The starting design is an antibody Fv directed at a DNA-binding Xre family transcriptional regulator from an unclassified Paenibacillus. Nothing here is measured: structures and effects on binding all come from a model.

Target: MLVWMLRQVMASRGIWSGAALARLLKEKAGYSLSAPSISALLSGQPRQMKAETLDALCTALECTPNDLWVFTPDSHIAEGGN

Starting design: VH: QVQLQESGPGLVKPSETLSLTCTVSGGSVSSDKYLWGWIRQPPGKGLEWIGSIGSEGFGLYNPSLKSRVTISVDTSKNQFSLKMNSMTAADTAVYYCARLQLYRIRFGRLRFSIYFDYWGQGTLVTVSS VL: QSALTQPPSVSGAPGQRVAISCTGSSANIRDGNAVHWYQQLPRTAPKLLIYGSNKRPSGVPDRFSGSQSGTSASLVITGLQPEDEADYFCQSLLFFLLLQVFGTGTKVTVL

This is the structural model for those sequences.
């Protein structure tokens, strides 16, 4: 199972808002996302993503794609989650 | 130093909405270092986390309560609030507000925990007809 | 689900050592998580006692200590005092769900 970890990565960098993420994307990656697009990324796992969006997130948050999309075996998630 | 105080009604009728406010002094709800949260405790029972929120609406919610709960921040009054819809007798509890602090895991990549470093005194909410 | 299990009660005479266990799963305690502890004196709010598994905030006596091993954590009170009679709760974060989980609670009775 893939687990979307954007909120955890943001929190680990001291980023607690969509507005702060939008500013960081522009400042560090030169990448602009609309407020609705930011809100969608924070509210749930995306079904798909452009490579350039993933690249900008990793650049801005100083992380790797594996930090944002963690593959975890279903037995581990089921034991810890619900 | 930081102090939290719950306020709101002590009695709520079944099916109505609970509305509680937490007033923060000695600190700021708009700080980007902390989350602000709500916890409840039924009389004689354990603690249940309801949810938490950052200064600009970065909210985390207990999945079992999420459909009924809204947490919001009023930076102008240095307050954060809890609304819980469709109250029942099972929701009778002492409700606490608290400040949440990040604990970084030194040997884990981008790993952390979160703990509750300051608590309000609590307010009893009874759901009764 | 994902409960942190504690004994319902433990007891000891003044001056004795008591230990409170907090048992979880690899997702609760070992998966990059720390365990935190709270003391709740009768008719009062919980108060942070231990954070980061073994760290004491200012004002907490050194007779309180915490540890973590495997999927379990432990709170130890040495030199038990009458004022230590309280409920004690462990707590952790389910990191993959950002879900706060409290233990079932332990009542400490001083004989």
């Amino acid at each position: 199972m893939l687990v979307w970890m954007l909120r955890q990565v943001m929190a680990s960098r001291g980023i607690w808002s969509g507005a702060a993420l939008a500013r960081l994307l522009k400042e560090k990656a030169g990448y602009s996302l609309s407020a609705p697009s930011i809100s969608a990324l924070l509210s749930g796992q995306p079904r798909q993503m452009k490579a350039e969006t993933l690249d900008a997130l990793c650049t801005a948050l100083e992380c790797t794609p594996n930090d944002l999309w963690v593959f975890t075996p279903d037995s581990h998630i089921a034991e810890g989650g619900n | 130093q930081v102090q939290l105080q719950e306020s709101g009604p002590g009695l709520v009728k079944p099916s109505e909405t609970l509305s509680l406010t937490c007033t923060v002094s000695g600190g700021s709800v708009s700080s980007d270092k902390y989350l602000w949260g709500w916890i409840r405790q039924p009389p004689g029972k354990g603690l249940e986390w309801i949810g938490s929120i950052g200064s600009e609406g970065f909210g985390l919610y207990n999945p079992s309560l999420k459909s009924r709960v809204t947490i919001s921040v009023d930076t102008s009054k240095n307050q954060f609030s809890l609304k819980m819809n469709s109250m029942t007798a099972a929701d009778t509890a002492v409700y606490y507000c608290a400040r949440l602090q990040l604990y970084r895991i030194r040997f884990g990549r981008l790993r952390f925990s979160i703990y509750f470093d300051y608590w309000g005194q609590g307010t009893l909410v009874t759901v009764s007809s | 689900q994902s409960a942190l299990t504690q004994p319902p009660s433990v007891s000891g005479a003044p001056g004795q050592r008591v230990a409170i266990s907090c048992t979880g799963s690899s997702a609760n305690i070992r998966d990059g998580n720390a365990v935190h502890w709270y003391q709740q004196l009768p008719r009062t709010a919980p108060k942070l006692l231990i954070y980061g598994s073994n760290k004491r905030p200012s004002g907490v006596p050194d007779r309180f200590s915490g540890s973590q091993s495997g999927t379990s954590a432990s709170l130890v009170i040495t030199g038990l005092q009458p004022e230590d009679e309280a409920d004690y709760f462990c707590q952790s974060l389910l990191f993959f769900l950002l879900l706060q989980v409290f233990g079932t609670g332990t009542k400490v009775t001083v004989l």

HC and LC mark the binder's heavy and light chains, each numbered sequentially; unprefixed residues are the target's. CDR-H3 and CDR-L3 lie along the helix carrying Arg7, Gln8, Ala11 and Ser12. CDR-H1 and CDR-H2 meet the following loop at Trp16 and Ser17. Further out, HC Arg109 pairs with Asp67 and LC Asp31 hydrogen-bonds to His76.

## Variant 1

Change: HC p.Phe112Ile. Predicted hold on the target: much looser. In CDR-H3, HC Phe112 rests on Gln8, Ala11 and Ser12; with isoleucine, the model finds no reliable placement. A branched chain probably covers this helix face less well than a flat ring.

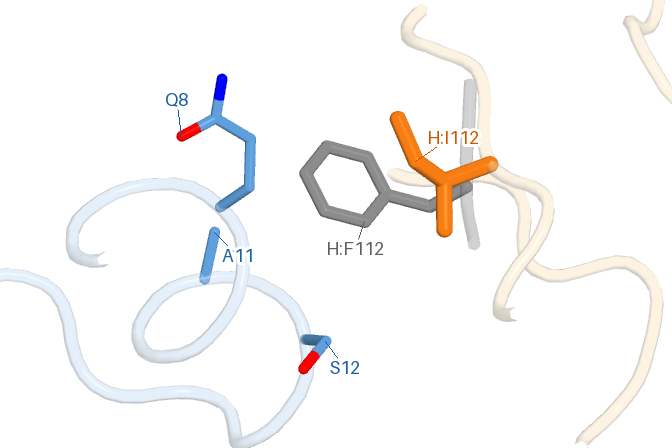
HC p.Phe112Ile on the earlier pose beside Gln8, Ala11 and Ser12, with the old side chain gray, the new one orange and target residues blue. These views use one predicted model apiece and draw its polar contacts as dashes; only those that persist from model to model count as bonds in the text.

## Variant 2

HC p.Gly54Asp is a probable improvement in modelled binding. The CDR-H2 glycine has no stable contact, whereas aspartate forms a salt bridge with Arg7 and both hydrogen-bonds to and lies against Trp16. A short carboxylate seems to suit these neighboring donors. The binder repositions, bringing HC Leu60 onto Trp16 and HC Glu56 to the Gly18 backbone, while HC Gly59 releases Arg7. This becomes the parent sequence.

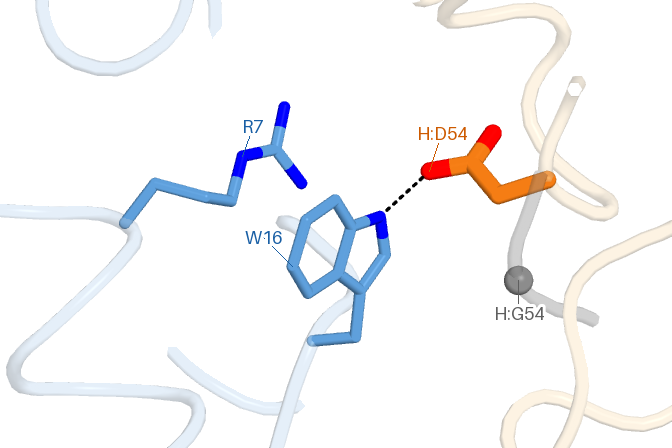
HC p.Gly54Asp with Arg7 and Trp16.

## Variant 3

HC p.Asp32Gln shows a predicted loss in affinity. In the parent sequence, this CDR-H1 aspartate pairs with Arg23. Glutamine hydrogen-bonds to and touches Ser17 instead, apparently a poor exchange for the charge pair. Aspartate stays.

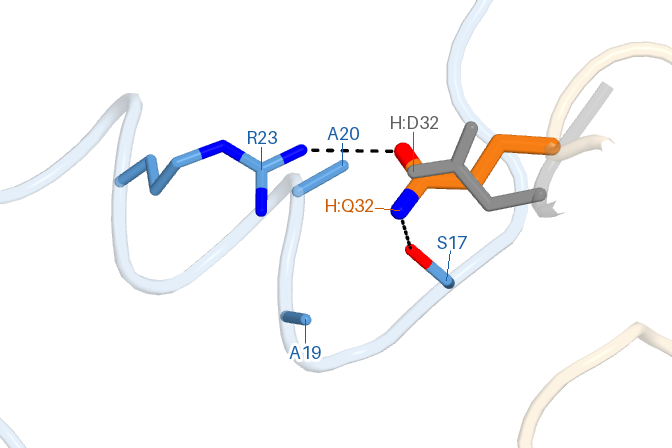
HC p.Asp32Gln with Ser17, Ala19, Ala20 and Arg23.

## Variant 4

Relative to the parent sequence, HC p.Phe58Trp seems to disfavor complex formation in the model. The CDR-H2 phenylalanine lies against Arg7, but tryptophan reaches Ser39 and Leu42. HC Asp54 loses its salt bridge and hydrogen bond, suggesting that the larger ring disturbs its neighbors. The mutation is dropped.

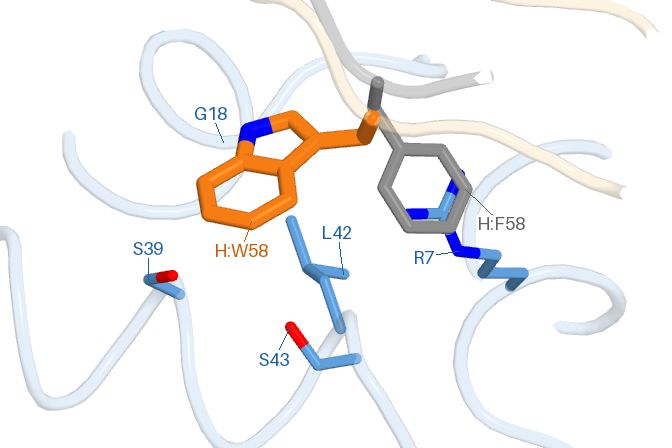
HC p.Phe58Trp with Arg7, Gly18, Ser39, Leu42 and Ser43.

## Variant 5

With HC p.Leu110Glu in place, the binder is expected to bind worse. This CDR-H3 leucine touches Ser12 and Asp67, and its backbone hydrogen-bonds to Ser12. Glutamate leaves the pose uncertain, perhaps through lost nonpolar contact and repulsion from Asp67. Leucine is kept.

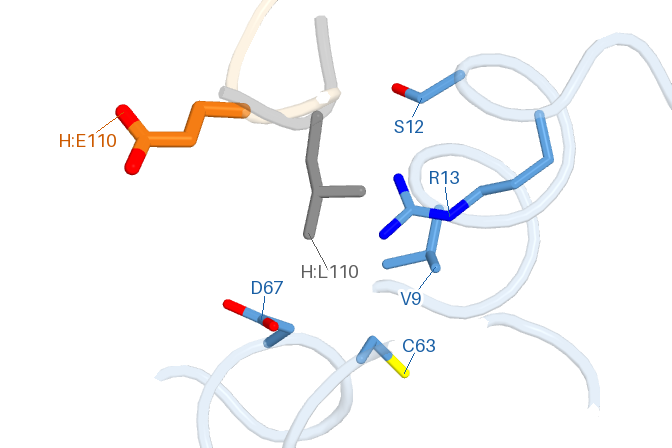
HC p.Leu110Glu with Val9, Ser12, Arg13, Cys63 and Asp67.

## Variant 6

Against the parent sequence, HC p.Arg106Pro ranks about equally for predicted binding. Neither residue holds a contact from this CDR-H3 position. The pose moves, and gains such as LC Phe96 on Val70 may offset losses such as the HC Asp32 bridge to Arg23. Proline is not adopted.

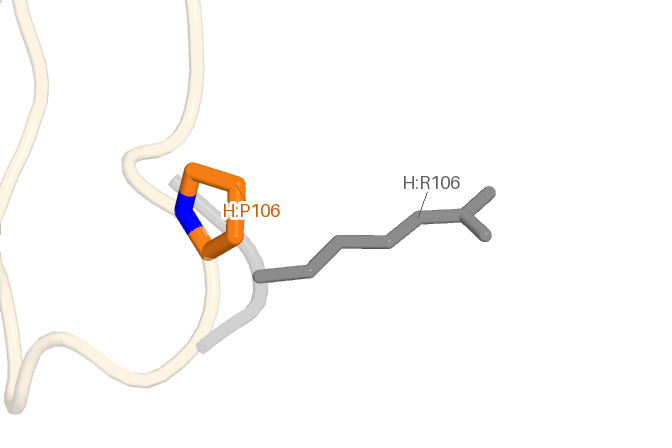
HC p.Arg106Pro, with the old binder laid onto the new pose and no target residue near enough to draw.

## Variant 7

Change: LC p.Asn28Gln. Predicted hold: essentially neither tighter nor looser. Neither amide engages the target consistently from CDR-L1. The backbones of HC Leu110 and HC Arg111 lose hydrogen bonds to Ser12, at no evident cost. The parent sequence stands.

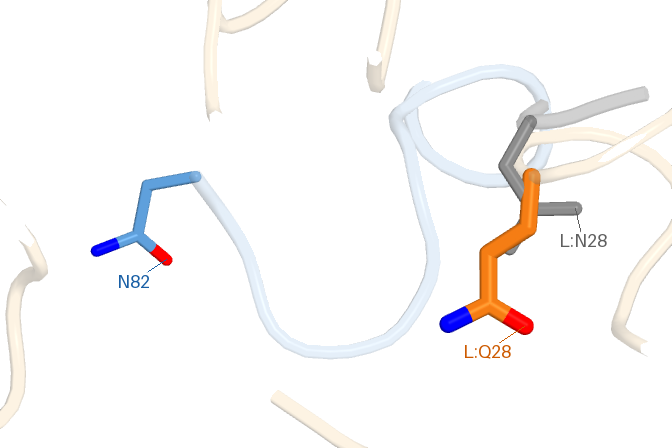
LC p.Asn28Gln with Asn82.

## Variant 8

HC p.Leu110Ala is a probable severe impairment of modelled binding. Leucine's contacts with Ser12 and Asp67 give way to an unresolved pose. Alanine adds no charge, so repulsion alone cannot explain both results here; leucine's nonpolar bulk likely matters, and it stays.

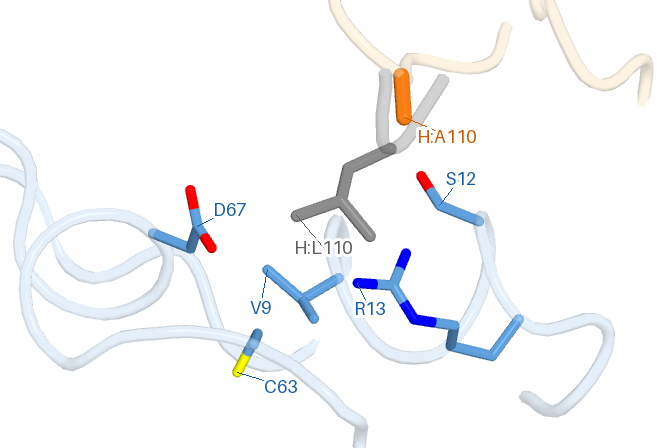
HC p.Leu110Ala with Val9, Ser12, Arg13, Cys63 and Asp67.

## Variant 9

HC p.Phe112Asp shows a large predicted loss in affinity. The ring covers Gln8 and Ala11 in the parent sequence, and aspartate yields no dependable complex. A small charged group is presumably a poor partner for the methyl of Ala11. The mutation is discarded.

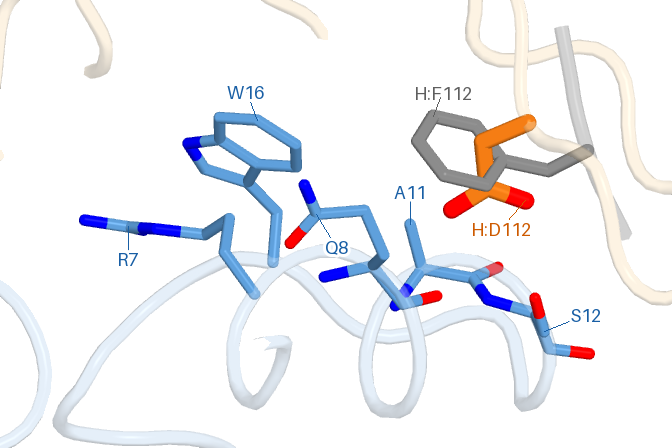
HC p.Phe112Asp on the earlier pose, with Arg7, Gln8, Ala11, Ser12 and Trp16.

## Variant 10

HC p.Arg104Phe seems to strongly disfavor complex formation in the model. This CDR-H3 arginine hydrogen-bonds to the Ser12 backbone and touches Arg13 and Gly14, despite sharing Arg13's charge. With phenylalanine, no pose is convincing. The ring removes the repulsion but cannot donate a hydrogen bond, which may be the greater loss. Arginine stays.

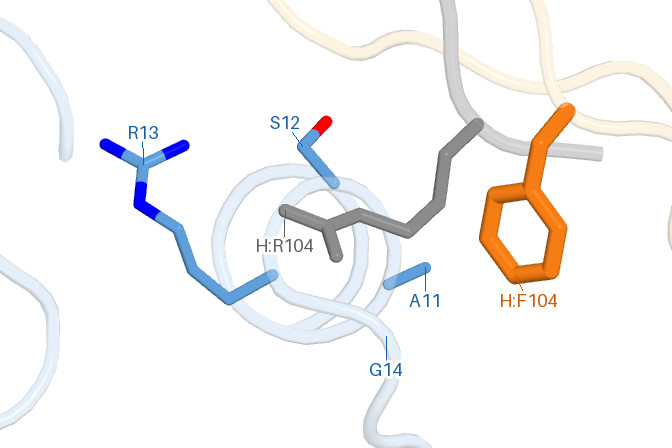
HC p.Arg104Phe with Ala11, Ser12, Arg13 and Gly14.

## Variant 11

With LC p.Phe95Arg in place, the binder is expected to bind better. The CDR-L3 phenylalanine sits on Met5 and Gln8, with a backbone hydrogen bond to Gln8; arginine only grazes Gln8. The binder resettles, with HC Leu110 reaching Met5 and HC Leu102 moving from Trp16 to Gly14 and Ile15. Arginine's own contacts do not explain the gain, which may come from this rearrangement. This is the new parent sequence.

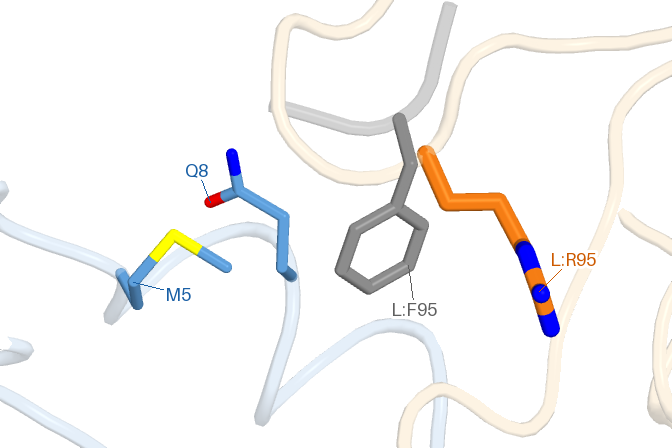
LC p.Phe95Arg with Met5 and Gln8.

## Variant 12

HC p.Phe112Trp ranks far below the parent sequence for predicted binding. Phenylalanine spans Gln8, Ala11 and Ser12, while the tryptophan variant cannot be placed with confidence. Alongside isoleucine and aspartate, this suggests that the site needs a particular size and shape, not merely an aromatic or hydrophobic group. Phenylalanine remains.

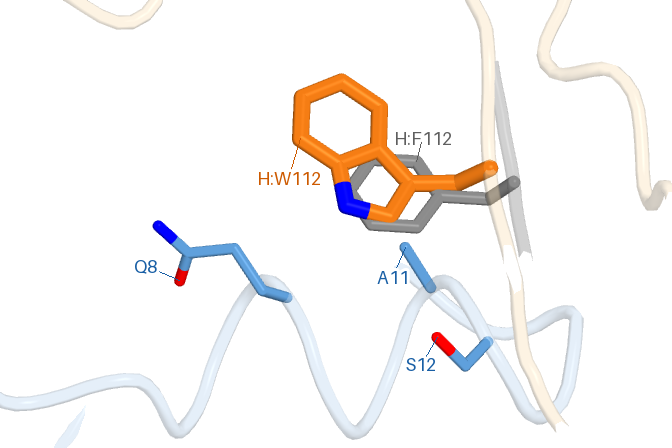
HC p.Phe112Trp on the earlier pose, with Gln8, Ala11 and Ser12.

## Variant 13

Change: HC p.Ile114Leu. Predicted hold: much looser. The CDR-H3 isoleucine leans on Trp16, and its isomer gives no trustworthy pose. Branching may matter for the fit or the loop's shape, though one contact hardly explains so large a drop. Isoleucine is retained.

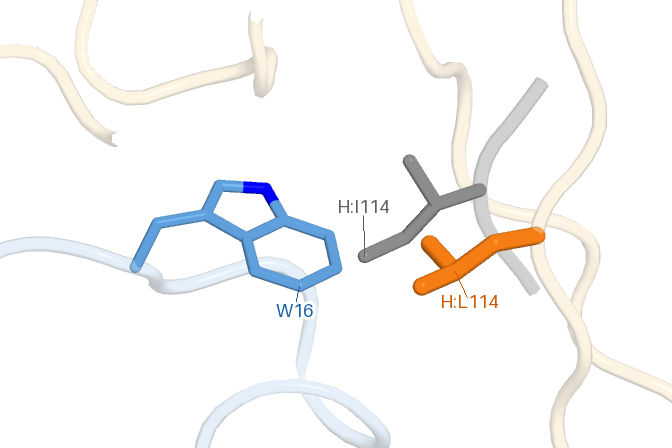
HC p.Ile114Leu with Trp16.

## Variant 14

HC p.Glu56Gly is a probable severe impairment of modelled binding. The CDR-H2 glutamate touches Ser17 and hydrogen-bonds to the backbone of Gly18 and Ala19, likely capping the exposed amides where a helix begins. Glycine keeps none of this, and HC Asp54 also loses its hydrogen bond to Trp16. Glutamate stays.

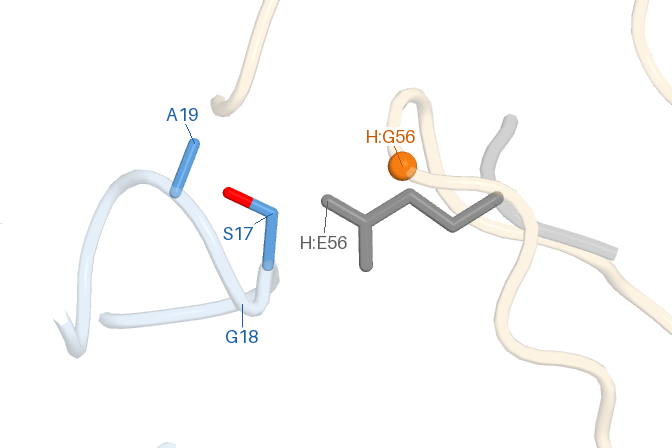
HC p.Glu56Gly with Ser17, Gly18 and Ala19.

## Variant 15

HC p.Phe58Gly shows a large predicted loss in affinity. The ring now contacts both Arg7 and Trp16, whereas glycine just brushes Trp16 and Ser17. The pose slips, and HC Asp54 and HC Asp32 lose their salt bridges, although HC Glu56 picks up Arg23. Since tryptophan also breaks the Arg7 bridge, phenylalanine seems the size to support it, and is kept.

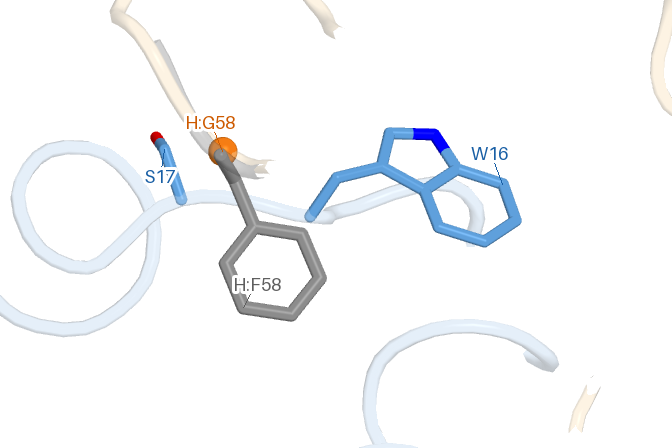
HC p.Phe58Gly with Trp16 and Ser17, the old binder laid onto the new pose.

## Variant 16

LC p.Leu98Asn seems to strongly disfavor complex formation in the model. This CDR-L3 leucine nestles against Arg7, Gln8 and Trp16; asparagine leaves the placement in doubt. A polar amide probably fits poorly among their aliphatic stems and indole ring. The mutation is not kept.

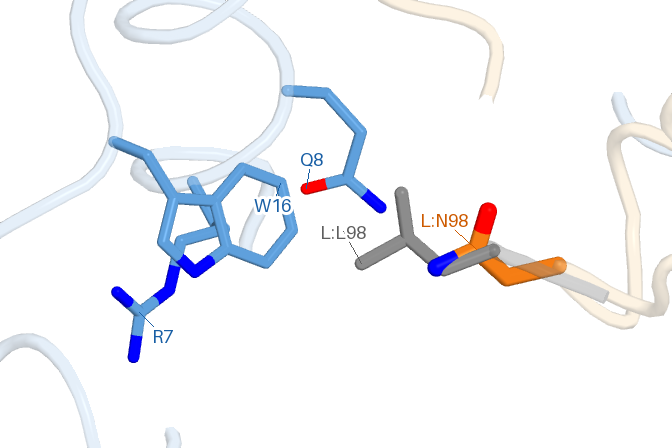
LC p.Leu98Asn on the earlier pose, with Arg7, Gln8 and Trp16.

## Variant 17

With HC p.Arg104Gln in place, the binder is expected to bind better. Glutamine preserves arginine's hydrogen bond to the Ser12 backbone and its contact with Gly14, but no longer touches Arg13. Read with the phenylalanine variant, this suggests a preference for a neutral donor beside a positive target residue, although the close like-charge pairing had already gone in variant 11. The mutation is carried forward.

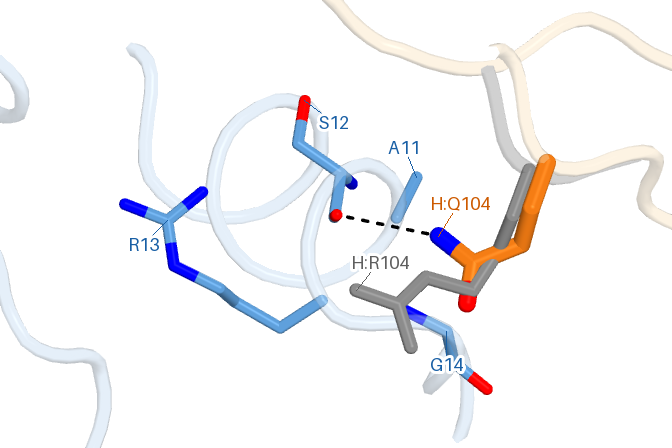
HC p.Arg104Gln with Ala11, Ser12, Arg13 and Gly14.

## Final design and target preferences

The best design carries HC p.Gly54Asp + HC p.Arg104Gln + LC p.Phe95Arg. It is predicted to bind far better than the start, with a confidently modelled interface.

Final design: VH: QVQLQESGPGLVKPSETLSLTCTVSGGSVSSDKYLWGWIRQPPGKGLEWIGSIDSEGFGLYNPSLKSRVTISVDTSKNQFSLKMNSMTAADTAVYYCARLQLYQIRFGRLRFSIYFDYWGQGTLVTVSS VL: QSALTQPPSVSGAPGQRVAISCTGSSANIRDGNAVHWYQQLPRTAPKLLIYGSNKRPSGVPDRFSGSQSGTSASLVITGLQPEDEADYFCQSLLRFLLLQVFGTGTKVTVL

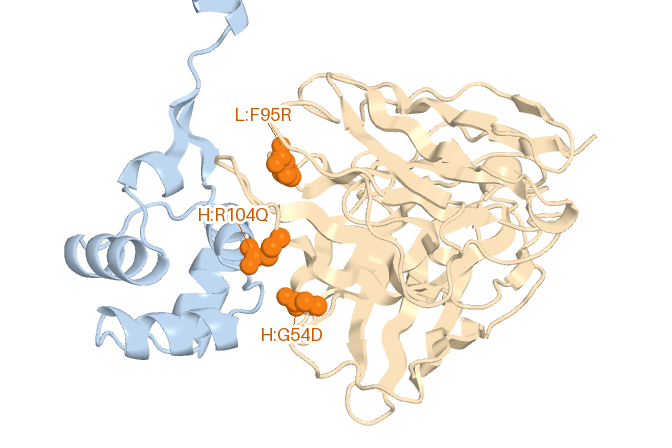
The whole final complex, with the target pale blue, the binder pale orange and side chains that differ from the start as orange spheres.

The predictions favor closely fitted nonpolar side chains over the Arg7 helix and Trp16: HC Phe112 on Gln8, Ala11 and Ser12, HC Phe58 and LC Leu98 against Arg7 and Trp16, and HC Ile114 on Trp16. They also favor HC Leu110, tested beside Ser12 and Asp67 but finally resting on Met5.

Around these, they favor carboxylates with specific partners: HC Asp54 for Arg7 and Trp16, HC Glu56 for the backbone of Gly18 and Ala19, and HC Asp32 for Arg23. HC position 104 does best with a neutral donor to the Ser12 backbone. Arginine is preferred at LC position 95, apparently indirectly, while the mutations tried at HC 106 and LC 28 make little difference.

The predictions argue against enlarging, shrinking, rebranching or adding polarity to the fitted nonpolar residues, removing those carboxylates, or replacing the donor at HC position 104 with a nonpolar ring.